# Substitutions in a Minibinder for the Thioesterase THEM4

The target is acyl-coenzyme A thioesterase THEM4.

Target sequence: MPENGHRHCLLCGDLNSGSFGLKFTPHDDGGVRAVFHGHEGLQGYDGILHGGVIASLLDSAMTHCLFKKGVKAVTADLNVRYKHSIPCGEQVDVQAWLVKCHPPLYCLKASLLLGGRTMAHGEARFMHMQEGDARVFGEASNDSSKKNLTPEIQPKEKP

Starting binder, the first reference: GRFDNLVYVTEESDDDFYVFRFESDNNRYMLMYDIDDDDAVLIERDKDTGDYTMVDLDKDGLERILDALEEAGSPDSRSAIKLLRKLIDR

Co-folded model of the target and the binder:
Amino acid sequence: MPENGHRHCLLCGDLNSGSFGLKFTPHDDGGVRAVFHGHEGLQGYDGILHGGVIASLLDSAMTHCLFKKGVKAVTADLNVRYKHSIPCGEQVDVQAWLVKCHPPLYCLKASLLLGGRTMAHGEARFMHMQEGDARVFGEASNDSSKKNLTPEIQPKEKP
Amino acid sequence: GRFDNLVYVTEESDDDFYVFRFESDNNRYMLMYDIDDDDAVLIERDKDTGDYTMVDLDKDGLERILDALEEAGSPDSRSAIKLLRKLIDR
């Protein structure tokens, strides 16, 4: 089984019973898309989807866009523009795509849509996650192991 | 730490970024100069742990890095330093 390190994730984890259960599928030009069903438990102001939930959906989509490309990365920054309030019970689409790729840096954008209308959008910069940066209990913390793995998506140095 | 060994990396550069690499005793650096916005991102990688950090640089930060590289005086860095200085001053 592919292991992306998000088995317990609040947004997508299959080992987290409280997870939103997001399932990302391919979308336009190498991007990804998921459907999210809101509910009153996720409101901020009465009846309105919490802005933090919106941010988490955008971040999850961008993270998964990288997962689909074989990249594990951590969010370095996230900027969100909230354009319209979303009723908390609505079905929304979240989409993300890669904008620039200069390993270890990845720049992504995402949009959250209701009925085809962009309700919020975000952009983020991600940094490649080195093997061992997100250690789990039970994995050997190898004291002699080197953590100097270089991501080489597009090596351009000439011999 | 002292900065040295600046290299312009043509193969990693594109229409959006001029990419440079340099180092200190403890870190390797990748500098991505944004042609359109006249700003830069510095990516620092710890030589021992491999950890990355990201720093946004303004002109003052770039000048400090260039000054340190010029002071180190590696002959192999001279053309890359000249290019980066030209970019900052345009």

Every structure and every effect on binding described here is computed from models, and none has been tested by experiment.

1. Take two neighbors on the binder's strand 5 and make the variant G50T + Y52H. In the reference, G50 only grazes the target's Q130, while Y52 lies against the target's P104, M127 and Q130 and hydrogen-bonds to Q130. Can a histidine do the tyrosine's work? By the model, this variant is less likely to bind, so the reference stays as it was. No reliable placement emerges for the pair, so there are no new contacts to read. One likely factor is that histidine is smaller and more polar than tyrosine, a poorer match for the target's P104 and M127.

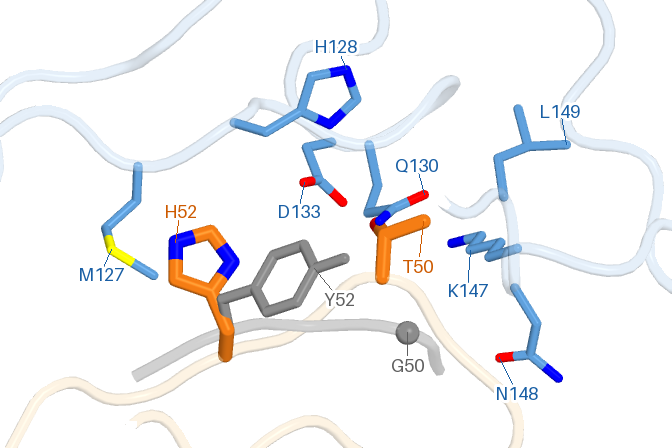
Close-up of G50T + Y52H laid onto the earlier pose, with the old side chains gray, the new ones orange and target residues including M127, Q130 and D133 blue. Dashes in these pictures mark polar contacts in a single prediction; the description keeps to bonds found in a majority of the models.

2. Now three substitutions together: E23R + M32F + G50R. On strand 2, E23 has no steady contact with the target. On strand 3, M32 rests on the target's H102 and L105, and G50 still just brushes Q130. What happens when a flexible side chain gives way to an aromatic one at 32, and two arginines arrive elsewhere? Predicted binding is improved, and all three substitutions carry forward. F32 keeps the contacts with H102 and L105, R23 still touches nothing, and R50 merely grazes Q130. The binder shifts: E12 now hydrogen-bonds to H102 and V19 rests on it, while D16 loses its salt bridge with K100 and Y52 its hydrogen bond to Q130. An aromatic ring plausibly suits H102 and L105, but the three changes are not separated.

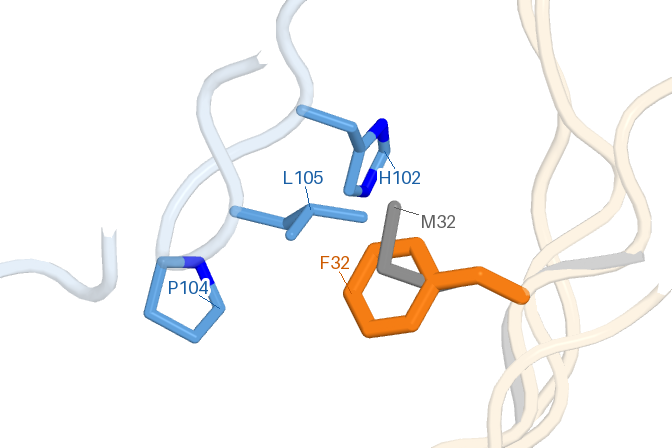
Close-up of M32F with the old binder laid onto the new pose, showing the target's H102, P104 and L105.

3. Next comes V9L + R45L. V9, on strand 1, has no steady contact, and R45, on strand 4, only skims the target's Q130. Is a charge at 45 worth more than a greasy side chain? The variant has stronger predicted binding, and both leucines join the reference. L45 now sits against the target's F137, L9 lightly touches F137 and G138, and F17 gains contact with C101 as the pose moves. Leucine beside phenylalanine is a natural nonpolar match, though this pair alone cannot show that it causes the gain.

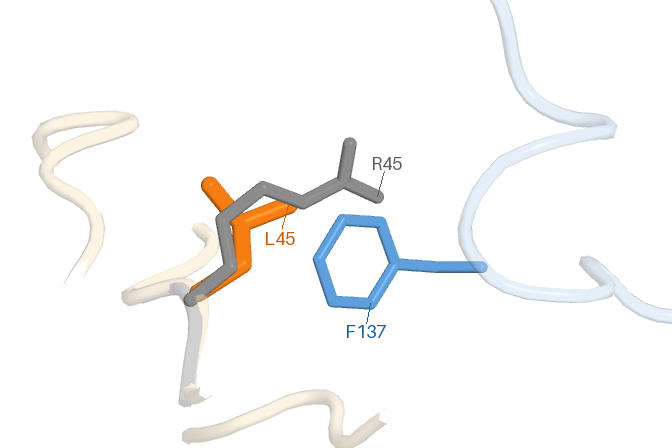
Close-up of R45L with the old binder laid onto the new pose, showing the target's F137.

4. Consider three nonpolar residues exchanged for other nonpolar ones: F17M + V41A + M54I. F17, on strand 2, contacts the target's K100, C101 and H102. V41, on strand 4, lightly touches L105 and R125, and M54, on strand 5, meets A76, R125 and M127. Is being nonpolar enough? Predicted affinity decreases, and the reference is kept. M17 retains only H102, A41 only a light touch on R125, and I54 loses A76. I43 does gain L105, but E12 leaves H102 for I153. The likely reason is reduced nonpolar contact, with no way to say which substitution matters most.

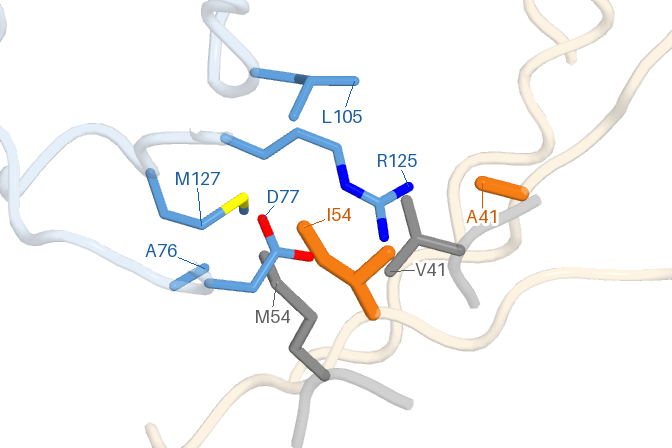
Close-up of V41A + M54I, showing the target's A76, D77, L105, R125 and M127.

5. What if the arginine returns to 45, and its neighbors on strand 3 change too? The variant is R28N + Y29L + L45R. In the reference, R28 lies on the target's F137 and forms a salt bridge with E139, Y29 grazes F137, and L45 rests on F137. Predicted binding is essentially unchanged, and the reference is left alone. N28 and L29 have no steady contact, but R45 settles on Q130, Y52 also reaches Q130, and I43 gains L105. These new contacts may offset the lost ones. The result also tempers the previous lesson: in this company, leucine at 45 is not indispensable.

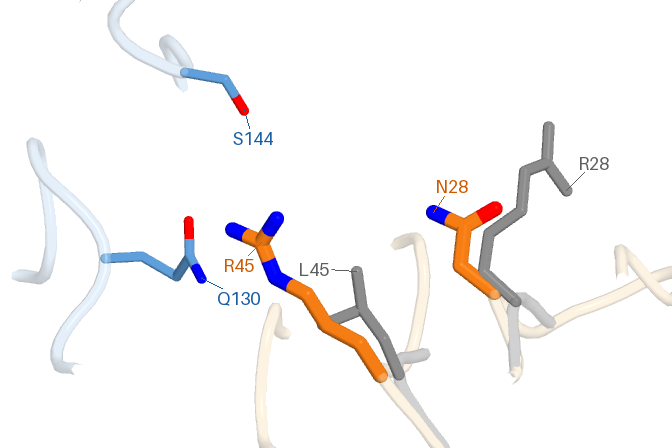
Close-up of R28N + L45R with the old binder laid onto the new pose, showing the target's Q130 and S144.

6. Here is E12S + M30E. E12, in a loop, hydrogen-bonds to the target's H102 and rests against it. M30, on strand 3, covers the target's P104, V136 and F137. Could a shorter polar residue serve at 12, and a charged one at 30? The variant is much less likely to bind, by the model, and neither substitution is kept. The binder no longer has a dependable modelled placement, so its contacts cannot be compared. A negative charge at 30 probably sits badly beside nonpolar V136 and F137, although the loss of E12 may contribute as well.

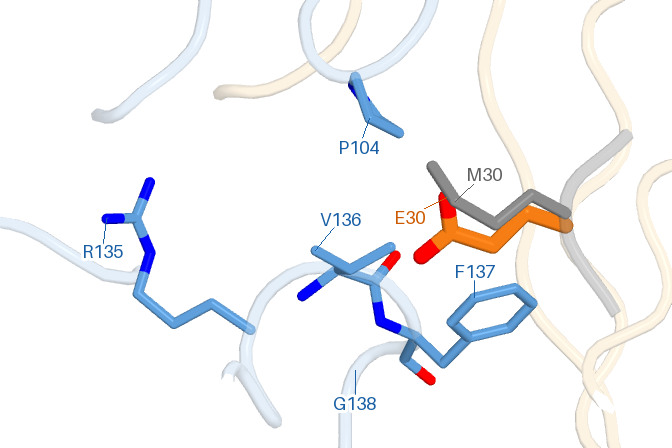
Close-up of M30E laid onto the earlier pose, showing the target's P104, R135, V136, F137 and G138.

7. Now D14S + F17L. D14 is a loop residue that hydrogen-bonds to the target's H102, and F17 contacts K100, C101 and H102. Does leucine, nonpolar but without a ring, fill the phenylalanine's role while serine replaces the acid? Predicted binding is far weaker, and the reference stands. S14 finds no steady contact, L17 keeps only H102, and D16 comes away from K100. Losing both an acid and an aromatic ring near K100 and H102 is a likely cause, but their shares are unknown.

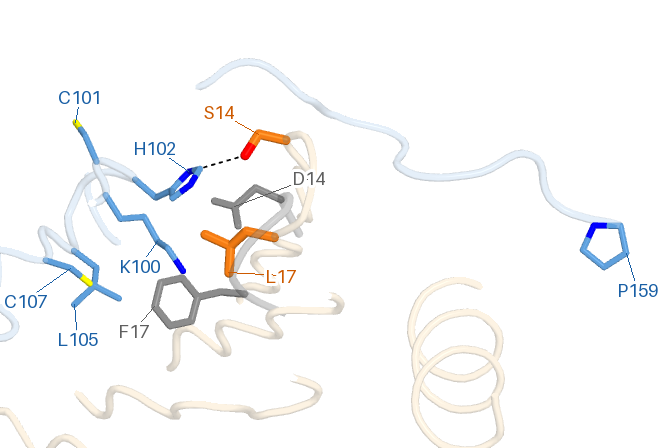
Close-up of D14S + F17L, showing target residues including K100, C101, H102 and L105.

8. Position 30 returns with a nonpolar substitute in L9H + M30V. L9 lightly touches the target's F137 and G138, while M30 covers P104, V136 and F137. Is valine long enough? The variant is expected to reduce affinity, and the reference does not change. V30 only grazes V136, and H9 has moved to a light touch on L149. Valine is shorter than methionine, which probably explains the thinner contact at 30, though H9 could also play a part.

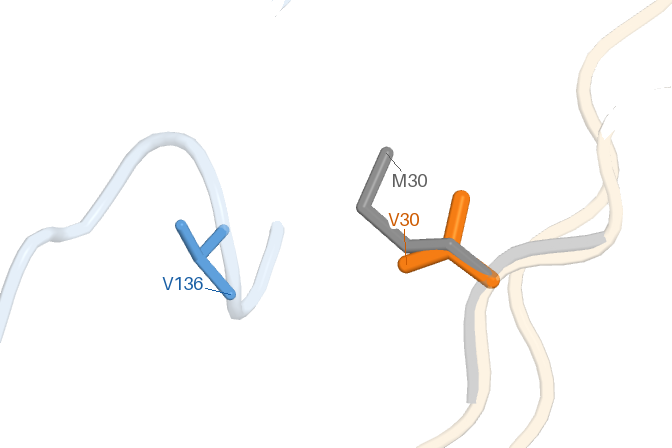
Close-up of M30V with the old binder laid onto the new pose, showing the target's V136.

9. Try F17I + D37V. F17 contacts the target's K100, C101 and H102, and D37, in a loop, forms a salt bridge with K100. Can two branched nonpolar residues hold this region? By the model, binding becomes much less likely, and both substitutions are dropped. I17 keeps K100 and H102 but not C101, and V37 touches nothing steadily. D16 also leaves K100. There are gains, with V41 on L105, I43 on P104, and a hydrogen bond from E12's backbone to H102 in place of its side chain's. They evidently do not compensate, perhaps because valine has no charge to offer K100.

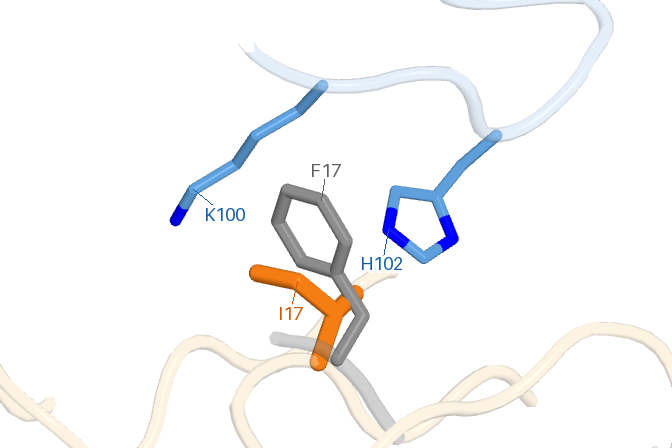
Close-up of F17I with the old binder laid onto the new pose, showing the target's K100 and H102.

10. In E12M + V41N, a charged residue becomes nonpolar and a nonpolar one becomes polar. E12 hydrogen-bonds to the target's H102 and leans on it, and V41 brushes L105 and R125. Does the interface accept the exchange? Predicted affinity decreases sharply, so the reference is retained. The model again gives no trustworthy placement, and the fate of individual contacts is unknown. Methionine lacks the glutamate's charge, which may matter beside H102, but N41 cannot be excluded as a cause.

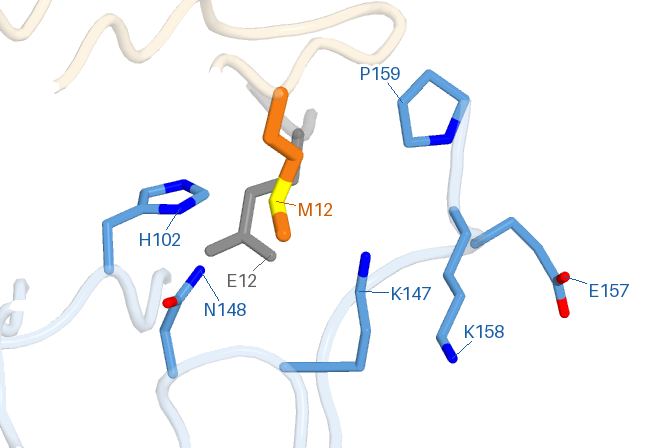
Close-up of E12M, showing target residues including H102, N148, E157 and K158.

11. Suppose the ring at 17 stays but gains a hydroxyl, and the charge at 28 stays on a different side chain: F17Y + R28K. F17 contacts the target's K100, C101 and H102, while R28 rests on F137 and pairs with E139. Are these changes mild enough? Predicted binding is weaker, and the reference holds. Y17 touches K100, H102 and L105 but not C101. K28 keeps the salt bridge with E139 but loses F137, which I43 now contacts, and R21 loses its hydrogen bond to the backbone of V136. Tyrosine's added polar group may be unwelcome near nonpolar L105, though the contacts do not settle it.

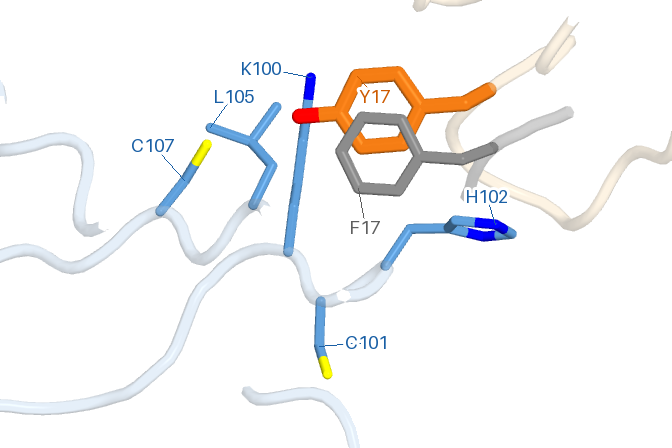
Close-up of F17Y, showing the target's K100, C101, H102, L105 and C107.

12. Methionine comes back at 17, now in different company: F17M + Y29S. F17 has the same three contacts, with K100, C101 and H102, and Y29 only grazes the target's F137. Does methionine fare differently with this partner? Predicted binding is greatly reduced, and nothing is carried forward. M17 holds K100 and H102 but loses C101, S29 touches nothing steadily, and E12 loses both its hydrogen bond to H102 and its contact there. I43 gains L105. The missing aromatic ring at 17 is a reasonable suspect, with Y29S a possible accomplice.

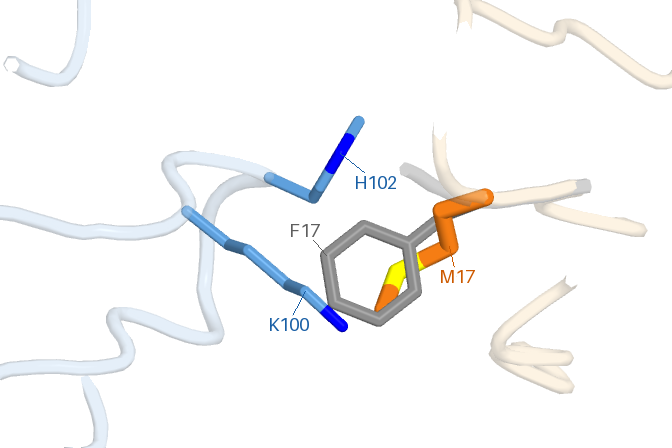
Close-up of F17M with the old binder laid onto the new pose, showing the target's K100 and H102.

13. What about adding a ring on strand 1 while removing one on strand 2, as in L9Y + F17I? L9 lightly touches the target's F137 and G138, and F17 contacts K100, C101 and H102. Does the trade balance? The variant is far less likely to bind, by the model, and the reference remains. Y9 has no steady contact, I17 keeps only H102, and E12 again loses H102. Isoleucine is nonpolar but not aromatic, which may be why it replaces phenylalanine poorly.

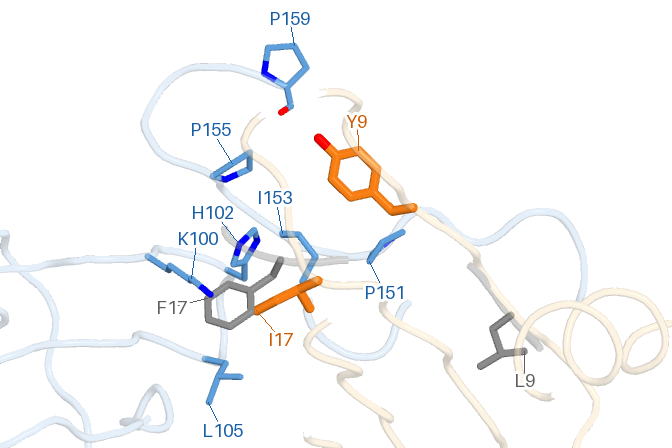
Close-up of L9Y + F17I, showing target residues including K100, H102, L105 and I153.

14. Both acidic loop residues that hydrogen-bond to the target's H102 change in E12Y + D14T. E12 also rests against that histidine. Can uncharged residues with hydroxyl groups stand in for two acids? The variant is expected to reduce affinity severely, and the reference keeps its acids. No placement is modelled with confidence, so new contacts cannot be described. The loss of negative charge beside H102 is the simplest explanation, but the two positions cannot be told apart.

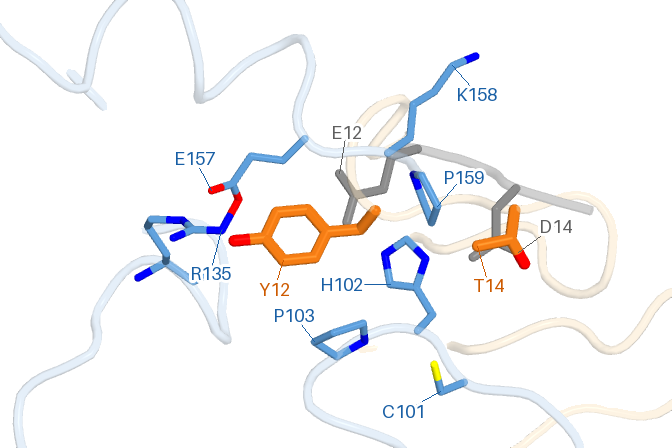
Close-up of E12Y + D14T laid onto the earlier pose, showing target residues including C101, H102, P103 and K158.

15. Two conservative substitutions come next, R21K + I43V. On strand 2, R21's side chain hydrogen-bonds to the backbone of the target's V136 and also lies on F137. On strand 4, I43 contacts M127. What does this slight trimming do? Predicted binding is very much improved, and both substitutions enter the reference. K21 has no steady contact, and V43 still rests on M127. Around them, D39 forms a salt bridge with R125 as D56 loses its own, V41 reaches R125, and Y52 exchanges F137 for P104. This looks like a fairly even trade, and the contacts do not explain so large a gain.

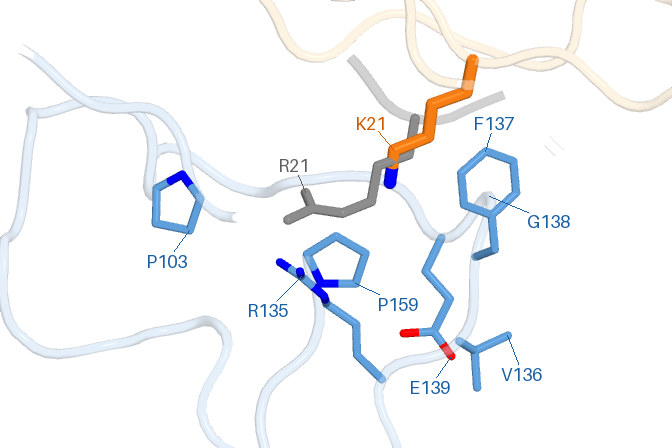
Close-up of R21K, showing target residues including R135, V136, F137 and E139.

16. From this new reference, consider D16Q + R28L. D16, in a loop, contacts the target's K100, and R28 now just grazes F137. Is contact with K100 enough if the charge is gone? Predicted affinity falls steeply, and the reference is unchanged. Q16 still touches K100, and L28 gains A134, F137 and E139. K21 even hydrogen-bonds to the backbone of V136. However, D39 loses its salt bridge with R125, and V41 loses contact there. Glutamine cannot offer K100 the attraction of a negative charge, a likely part of the answer.

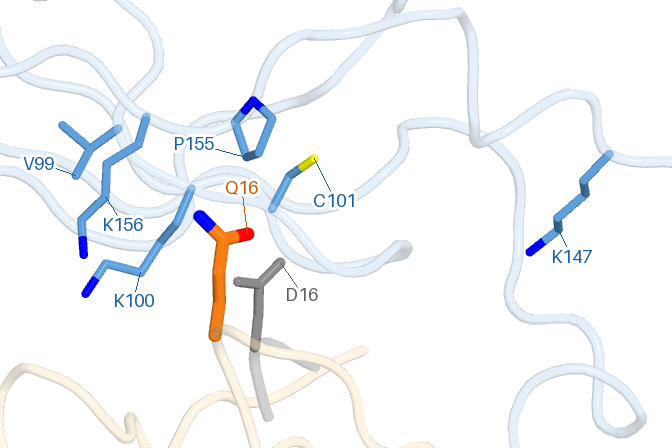
Close-up of D16Q, showing target residues including V99, K100, C101 and K156.

17. Finally, D15G + F32E + D39L. D15 has no steady contact, F32 rests on the target's H102 and L105, and D39 forms a salt bridge with R125. Would a new acid at 32 repay the loss of one at 39? Predicted binding is drastically weaker, and none of the three is adopted. E32 does form a salt bridge with K100 and a hydrogen bond to H102, and D56 takes over the salt bridge with R125. Yet E32 loses L105, F17 loses C101 and L105, and D16 leaves K100. A charged side chain is probably a poor substitute for a ring beside L105, whatever it gains nearby.

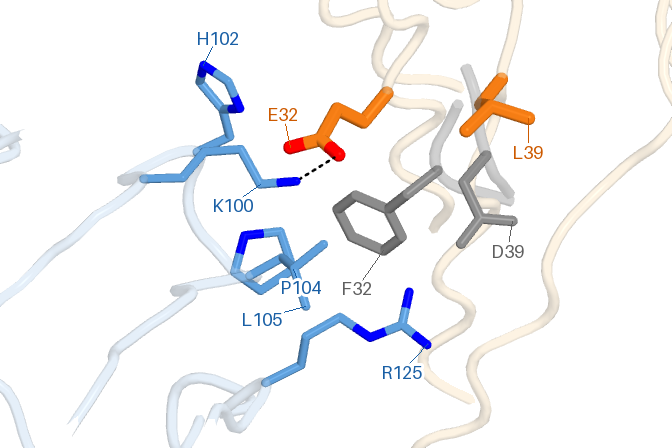
Close-up of F32E + D39L, showing the target's K100, H102, P104, L105 and R125.

The best design overall is therefore the reference reached with R21K + I43V. It carries seven substitutions relative to the start, V9L, R21K, E23R, M32F, I43V, R45L and G50R, and its predicted binding is far stronger.

Best design: GRFDNLVYLTEESDDDFYVFKFRSDNNRYMLFYDIDDDDAVLVELDKDTRDYTMVDLDKDGLERILDALEEAGSPDSRSAIKLLRKLIDR

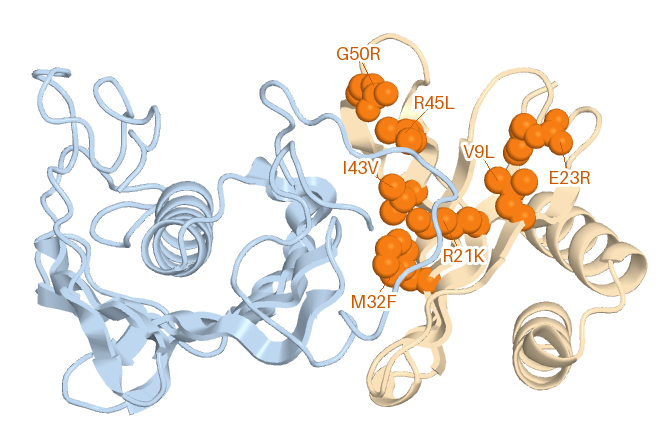
The whole complex of the best design, with the target pale blue, the binder pale orange and the side chains that differ from the start shown as orange spheres.

What, then, does this target want from a binder? Around its K100 and H102, the predictions favor acids on the binder: E12 and D14 near H102, and D16 and D37 near K100. Every variant that removes one of them fares worse, though always alongside another substitution. Between those acids, the predictions favor phenylalanine at 17. Methionine, leucine, isoleucine and tyrosine all accompany losses, again never alone. Phenylalanine also looks best at 32, where glutamate's new polar contacts do not rescue the variant.

Toward the target's P104, L105 and M127, nonpolar side chains of the right size are favored: methionine at 30 and 54, valine at 41 and 43, and tyrosine at 52. An acid at 39 can pair with R125, although D56 can also fill that role. Position 45 is more forgiving, since leucine faces F137 and arginine can turn to Q130. The hydrogen bond from R21 appears dispensable, because the best design lacks it.

What to avoid, as far as these predictions go, is neutralizing the acids near K100 and H102, placing charge at 30 or 32, or shortening the methionine at 30. Nor is a count of contacts a safe guide: some variants gain several and still fare much worse, while the largest improvement comes with contacts that merely change places.